# Reading a minibinder interface on thioredoxin

The target is thioredoxin, a small redox protein with a pair of active-site cysteines.

Target sequence: MVEVNEENFQKEVLEKSKEKPVLVDFWAEWCMPCLMLGPTLEKLEKKYNGKFILAKINVDQNQALASRYRIMSIPNVKLFKGGKEVDGFVGALPESEIVNFLEKNGCISIILP

Starting design, a 63-residue minibinder: DKDLIKRFFKFAYYQYKFFLRFLRDEIRETGGKMSKEEIKKEFEDFLRNLYRNFVYFLEYVFN

Co-folded model of the target and the binder:
Amino acid sequence: MVEVNEENFQKEVLEKSKEKPVLVDFWAEWCMPCLMLGPTLEKLEKKYNGKFILAKINVDQNQALASRYRIMSIPNVKLFKGGKEVDGFVGALPESEIVNFLEKNGCISIILP
Amino acid sequence: DKDLIKRFFKFAYYQYKFFLRFLRDEIRETGGKMSKEEIKKEFEDFLRNLYRNFVYFLEYVFN
Repeated sequence: MVEVNEENFQKEVLEKSKEKPVLVDFWAEWCMPCLMLGPTLEKLEKKYNGKFILAKINVDQNQALASRYRIMSIPNVKLFKGGKEVDGFVGALPESEIVNFLEKNGCISIILP
Repeated sequence: DKDLIKRFFKFAYYQYKFFLRFLRDEIRETGGKMSKEEIKKEFEDFLRNLYRNFVYFLEYVFN
């Protein structure tokens, strides 16, 4: 997991996504559902042994990034591949639905459920 | 749990404030040219997302 801000977003999200999918979690401390989702995403990043990178962006500390990506509510998760946003979801999801999202986008290969 | 309910209302209040900031910024970016239909759509999307979070919270509290 990497903490991302305006200074490292280009390197840690856009450039890194050209080599490995980057899952970006837009969150804030006041967002109870974000605090439930974050640990689940970190667990999945570890479980899949770096098949994707988790990047976390605190929207209170990074208001310009949140505006640039048109974040109107949180939790907000965006998937970056090839230097661009390709998919995402809004709101907290159960782990199984997050796994399905990652599979749908080719970020992980799951042979068994 | 009453503390979880209070936390959700706090979340809803801050989420609403966050949405208002988003809407203000969008109106500024368009030079005040956002249509009533566009504003309505954004607010409907905000309410839909808030509802999903509320349903998830209820499932968490009661399951």

All structures and binding outcomes here are computational estimates, and none has been measured.

The binder lays two helices against the target. On helix 1, F11, Y14, Q15 and F18 gather around target W30, while F19 and F22 cover target M72. On helix 2, N49 hydrogen-bonds to target S73, and N53, Y56, F57 and Y60 follow the target helix bearing M32, P33 and M36. Binder E26 and E42 both form salt bridges with target R70.

Each candidate makes replacements in the template, the best design so far, and is compared with it. Only an improvement is carried forward. Residues belong to the binder unless marked as the target's.

## 1. F22L+Y60L

The model says F22L+Y60L weakens the interface. In the template, F22 rests against target R70 and M72, and Y60 against target M36. Leucine stays hydrophobic but offers less surface than either ring. Neither leucine can be placed reliably, and the effects of the two replacements cannot be separated.

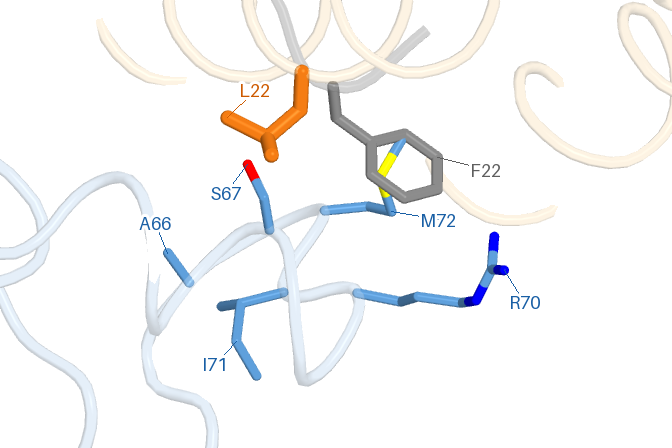
F22L near target R70, I71 and M72, with the old side chain gray, the new one orange and target residues blue. Dashes in these pictures mark polar contacts in a single prediction; the text follows the consensus of the predictions, so the two can differ.

## 2. F11W+Y56F

With F11W+Y56F, the binder is predicted to bind less readily. F11 lies against target W30, C31 and P33, where tryptophan may be too bulky. Y56, beside target M36 and A92, loses its hydroxyl. The new side-chain positions are uncertain, and either change could be responsible.

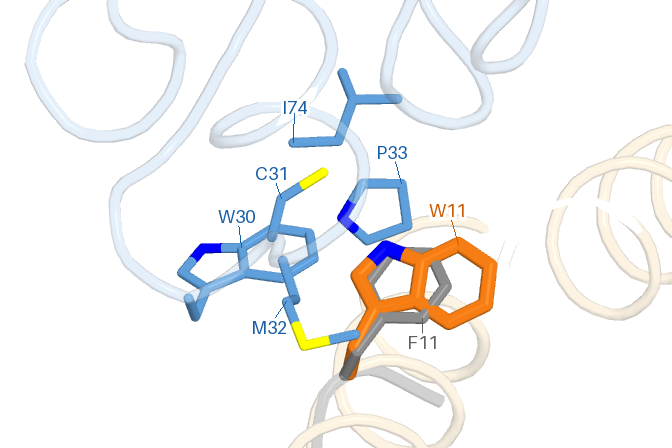
F11W beside target W30, C31 and P33.

## 3. F11K

There is reason to expect that F11K makes binding much weaker. The lysine has no dependable modelled position. A plausible inference is that the largely nonpolar patch at target W30, C31 and P33 cannot compensate a charged group for the water it must shed.

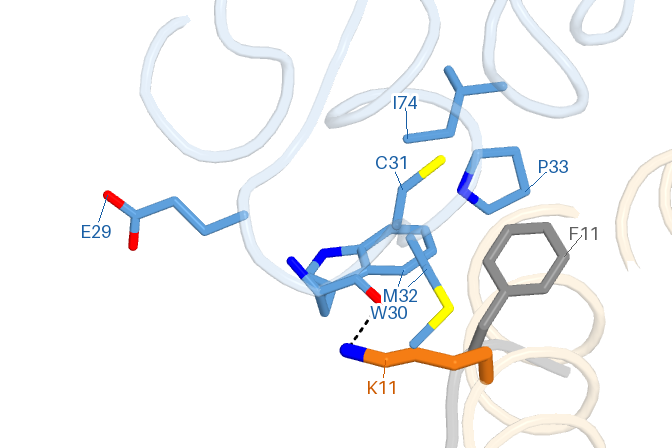
F11K beside the target stretch from E29 to P33.

## 4. R7Q+F11S

On this prediction, R7Q+F11S would make binding stronger, and the pair enters the template. Q7 touches target M32, as arginine does. S11 gives up the ring's contacts, instead hydrogen-bonding to the backbone of target W30 and M32 and nestling against the latter. Elsewhere, F8 reaches target P33, F22 target I71, and Y56 target L93.

A small hydroxyl-bearing side chain may let the helix settle against exposed backbone, though this candidate cannot divide the credit between its replacements.

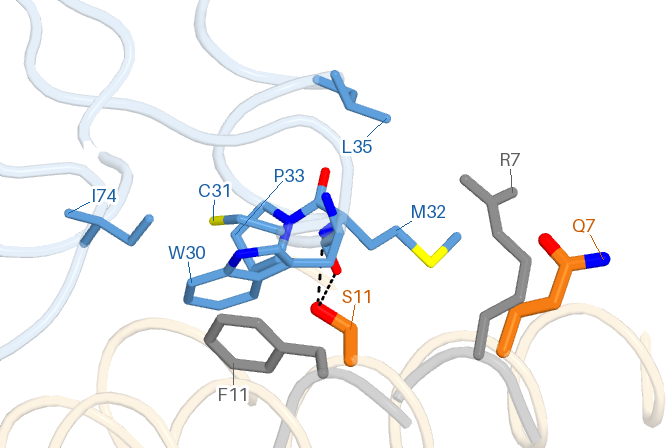
R7Q+F11S near target W30, M32 and P33.

## 5. F22Q

The model says F22Q strengthens the interface, so it is carried forward. The phenylalanine leans on target R70, I71 and M72. Glutamine keeps the methionine contact and hydrogen-bonds to the backbone of target A66 and I71, suggesting that this site rewards an amide able to satisfy backbone groups. L23 now meets target M72 and D25 bonds to target S67, while F8 leaves target P33 and D45 leaves target M72.

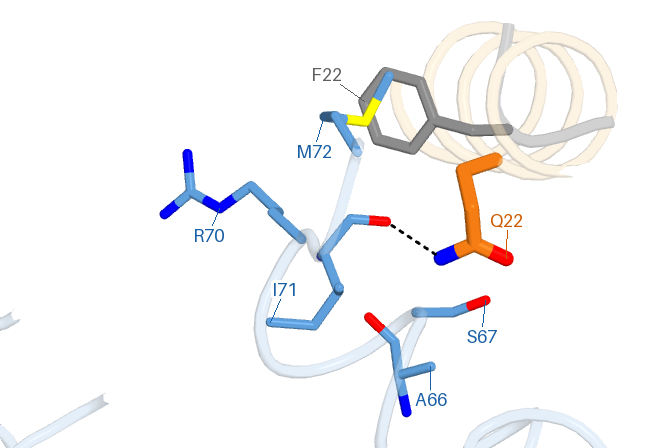
F22Q among target A66, I71 and M72.

## 6. Y14F

Carrying Y14F, the binder is expected to bind about as before, and the template keeps tyrosine. Both rings lie against target W30, so the hydroxyl appears to add little.

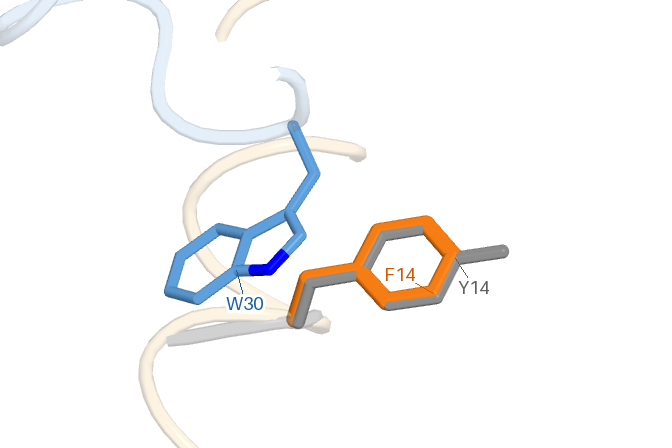
Y14F next to target W30.

## 7. F18W+Y60P

There is reason to expect that F18W+Y60P makes binding weaker. F18 sits among target W30, V59, I71, M72 and S73. Tryptophan reaches target A66 and bonds to the backbone of target I71, but leaves target M72 and S73. Nearby, Q15 loses its hold on target S73 and I74, including its backbone hydrogen bond.

P60 gives up contact with target M36, and proline can also distort a helix. Either replacement could outweigh a new bond from N49 to the backbone of target G91.

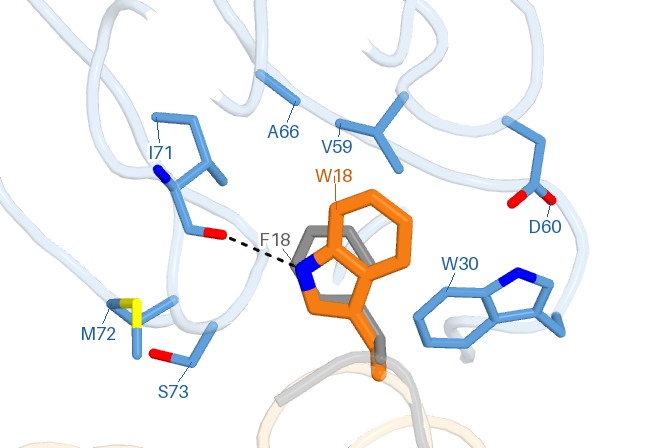
F18W among target W30, V59, A66 and I71.

## 8. Q15N

On this prediction, Q15N would make binding stronger, and it joins the template. Both amides touch target W30, S73 and I74 and hydrogen-bond to the backbone of that isoleucine. Asparagine is one methylene shorter, so making the same bond may draw the binder closer. Consistent with this, F8 regains target P33, F46 meets target S73, and R52 meets target G91. The bonds from Q22 to target A66 and from D25 to target S67 are lost.

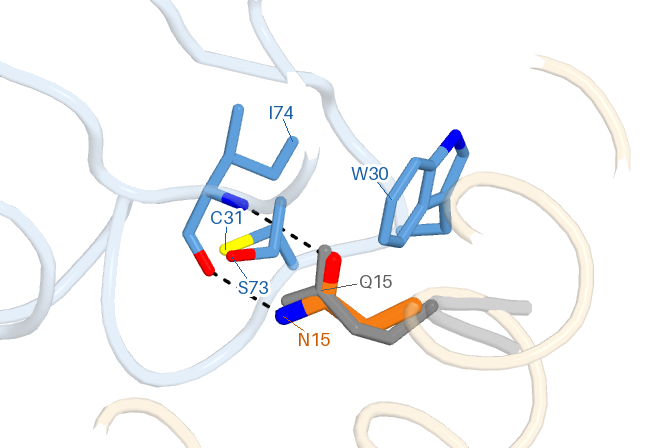
Q15N beside target W30, S73 and I74.

## 9. R28K

The model says R28K leaves the interface about as strong, so the template stands. Neither positive side chain has a lasting contact with the target from this helix 1 position. N49 loses its bond to target S73 and R52 its contact with target A92, at no evident cost.

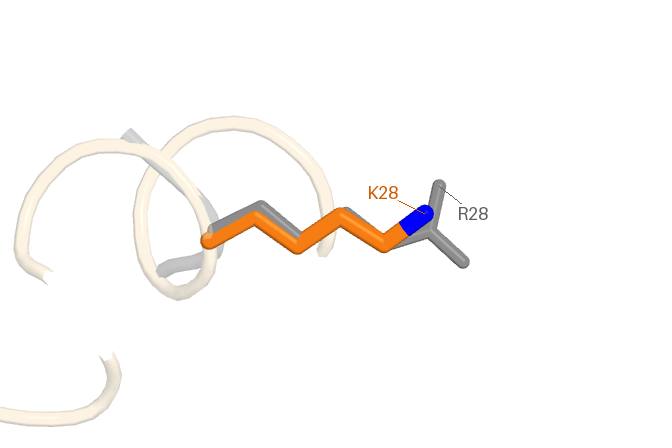
R28K, with no target residue near enough to draw.

## 10. N15L+N49L

With N15L+N49L, the binder is predicted to bind far less readily. L15 still touches target W30 and I74 but cannot bond to the backbone. L49 lies against target S73, V90 and G91 without the hydrogen bond to the serine. N53 also loses its bond to target I74, while F8 and R52 slip from target P33 and A92, respectively.

Leucine resembles asparagine in size, so the likely problem is covering polar loop atoms without giving them partners. Each replacement's share is unknown.

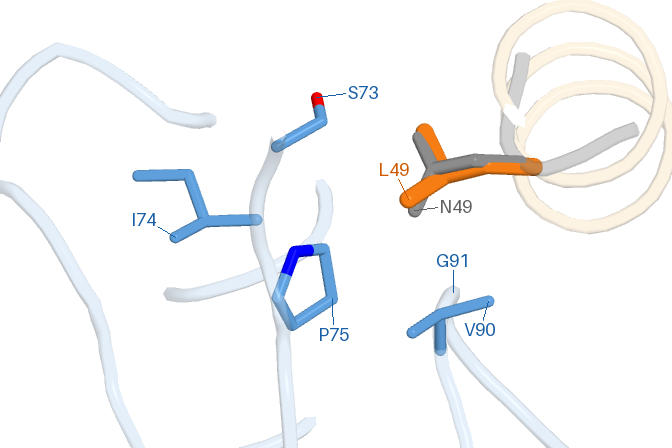
N49L beside target S73, V90 and G91.

## 11. N53R

There is reason to expect that N53R makes binding much weaker. N53 touches target P33 and bridges two target loops through backbone hydrogen bonds at I74 and A92. Arginine keeps the bond to target I74 and adds one to target S73, but abandons target A92 and P33. N49 loses its own bond to that serine, and F8 and R52 lose contacts too. The long, charged side chain probably fits poorly where a compact amide spans both loops.

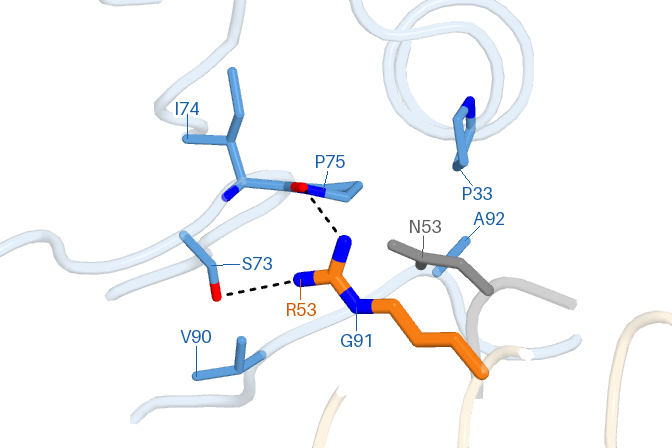
N53R among target P33, S73, I74 and A92.

## 12. Y56I

On this prediction, Y56I would make binding little different, and it is not adopted. Isoleucine retains contact with target A92, L93 and P94, but loses tyrosine's contact and backbone bond with target M36. Covering the nonpolar loop patch seems sufficient, even though F8 leaves target P33 and N53 loses its bond to target I74.

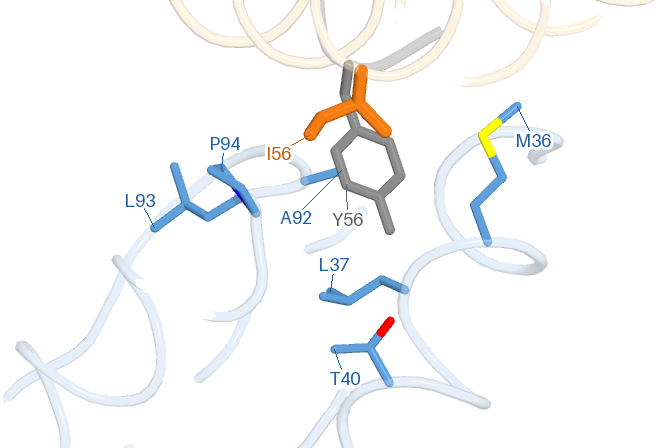
Y56I near target M36, A92, L93 and P94.

## 13. D25N

The model says D25N leaves the interface essentially intact, and D25 stays. Both side chains only graze target S67, so the charge seems unimportant at this edge. An added contact between E26 and target R70 brings no clear benefit.

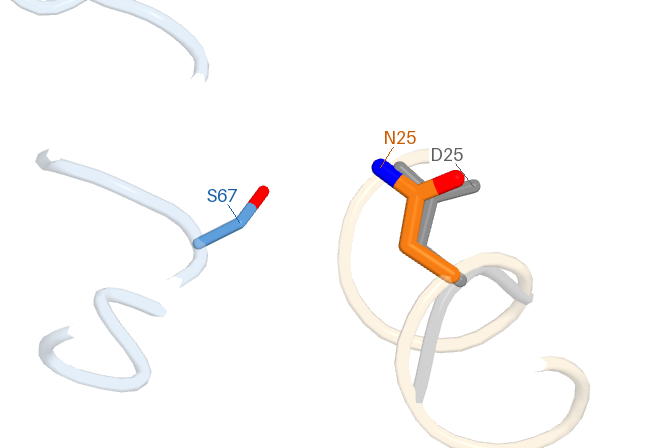
D25N near target S67.

## 14. Y14K

Given Y14K, the binder is expected to bind much as before, leaving the template unchanged. Lysine still lies against target W30, presumably using its hydrocarbon stem while the charged tip stays in water. N49 continues to touch target S73 but no longer hydrogen-bonds to it.

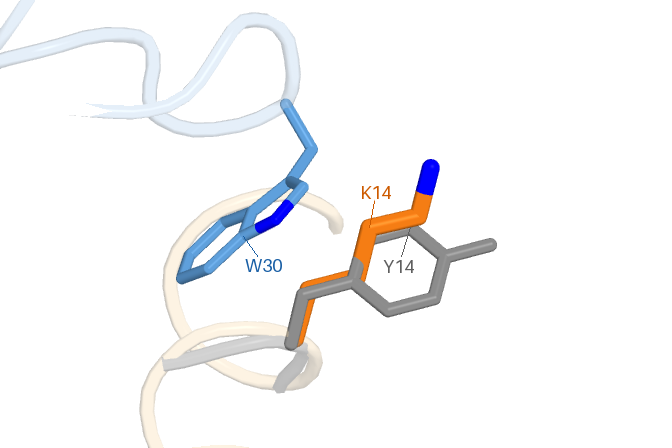
Y14K next to target W30.

## 15. E42V

There is reason to expect that E42V makes binding neither stronger nor weaker, so E42 remains. Valine keeps the contact with target M72 but forfeits the salt bridge to target R70. E26 gains contact with that arginine and may compensate, as may new contacts from R48 to target V90 and N49 to target S73.

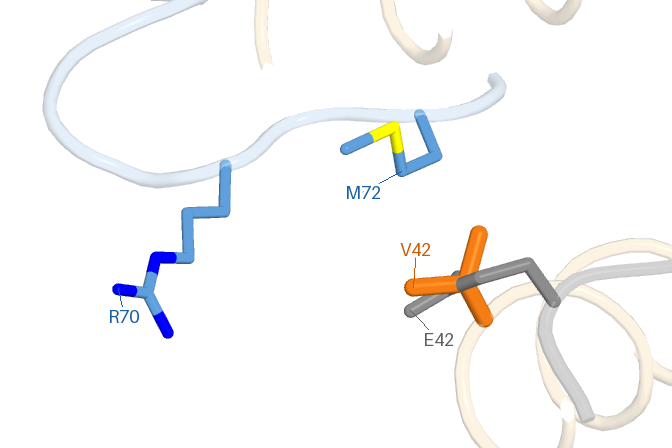
E42V beside target R70 and M72.

## 16. Y14I+E42D

On this prediction, Y14I+E42D would make no real difference, and neither is kept. I14 still meets target W30, and the shorter acid preserves both the salt bridge to target R70 and the contact with target M72. Shifts elsewhere may offset one another: for example, N49 gains a backbone bond to target I74 as N15 loses its close packing there.

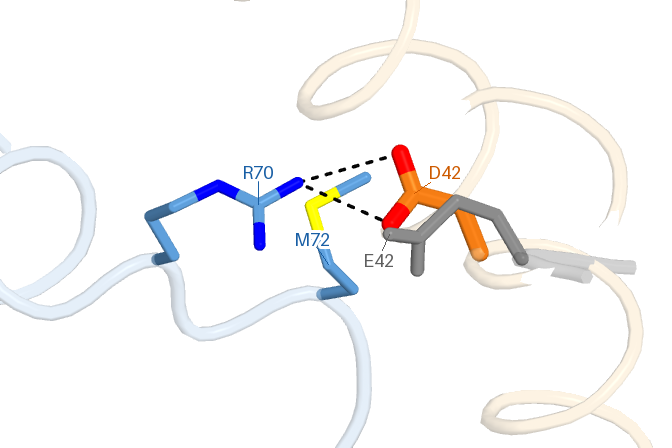
E42D beside target R70 and M72.

## 17. Q7R+Y14H

The model says Q7R+Y14H leaves the interface about as strong, and the template holds. Histidine takes over the contact with target W30, and either residue at position 7 merely brushes target M32. That arginine returns without evident cost hints that F11S matters more in candidate 4, although it is never tested alone.

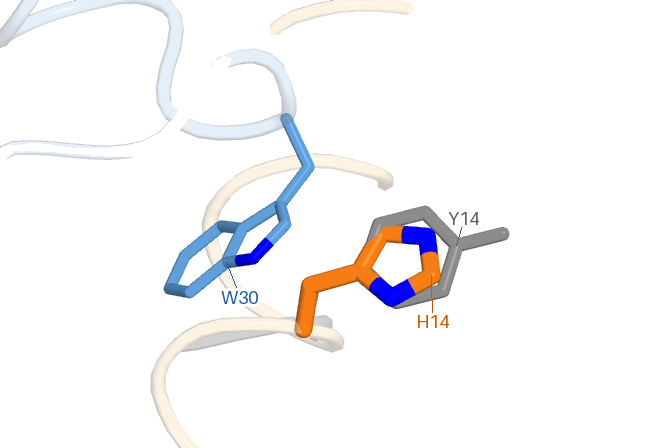
Y14H next to target W30.

## 18. Y14V

With Y14V, the binder is predicted to bind about as readily, so tyrosine stays. Even the small valine reaches target W30, suggesting that this contact needs no ring. The bond from N49 to target S73 again disappears without a clear penalty.

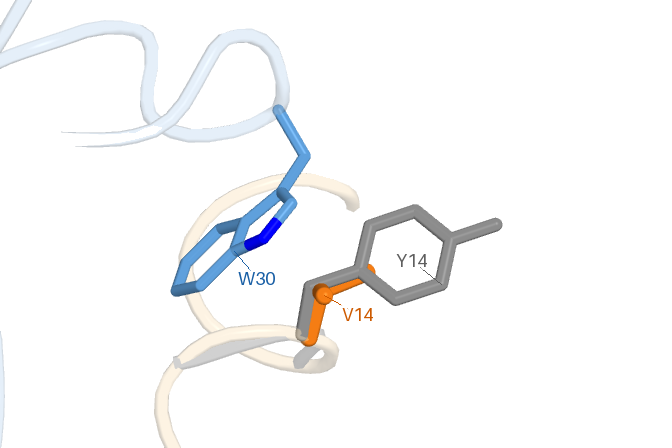
Y14V next to target W30.

## 19. Y14K+N15Q

There is reason to expect that Y14K+N15Q makes binding far weaker. K14 still touches target W30, and Q15 has the same partners as asparagine, including the backbone of target I74. R52 loses target A92, but the contacts do not account for so large a drop. Since Y14K alone is neutral and Q15N alone is favorable, the longer amide is the likelier cause, perhaps aggravated by the neighboring lysine.

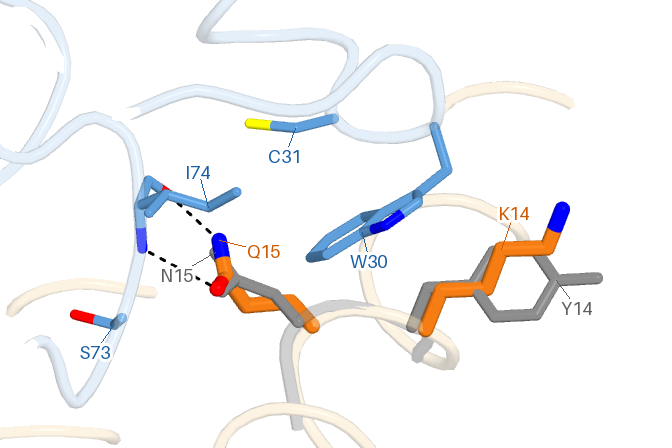
Y14K+N15Q near target W30, S73 and I74.

## The resulting design

The best design is candidate 8, which carries R7Q+F11S+Q15N+F22Q. It is predicted to bind far better than the starting design, and its interface is modelled with confidence.

Final sequence: DKDLIKQFFKSAYYNYKFFLRQLRDEIRETGGKMSKEEIKKEFEDFLRNLYRNFVYFLEYVFN

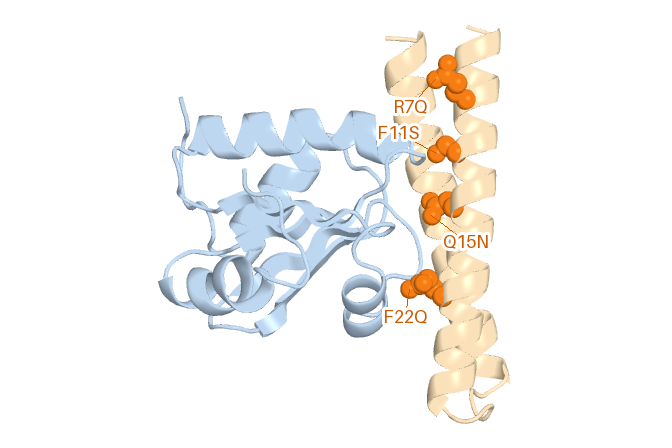
The final complex, with the target pale blue, the binder pale orange and side chains that differ from the start as orange spheres.

## What this target wants from a binder

The predictions favor neutral polar side chains of suitable length facing exposed target backbone. On helix 1, these are serine at 11 for target W30 and M32, asparagine at 15 for target I74, and glutamine at 22 for target I71. On helix 2, asparagine at 53 links target I74 and A92.

Nonpolar contacts surround these bonds. F18 sits between target W30 and the target loop from I71 to S73, F19 and L23 cover target M72, and either tyrosine or isoleucine at 56 covers target A92 to P94. Position 14 accepts varied side chains against target W30, and positions 25, 28 and 42 tolerate the replacements tried.

The predictions argue against lysine at 11, arginine at 53 and the longer glutamine at 15. From paired replacements only, they also disfavor leucines at 15 and 49, tryptophan at 11 or 18, and leucine or proline at 60. Where this target presents backbone, they favor a well-fitted hydrogen-bonding partner over added hydrophobic bulk.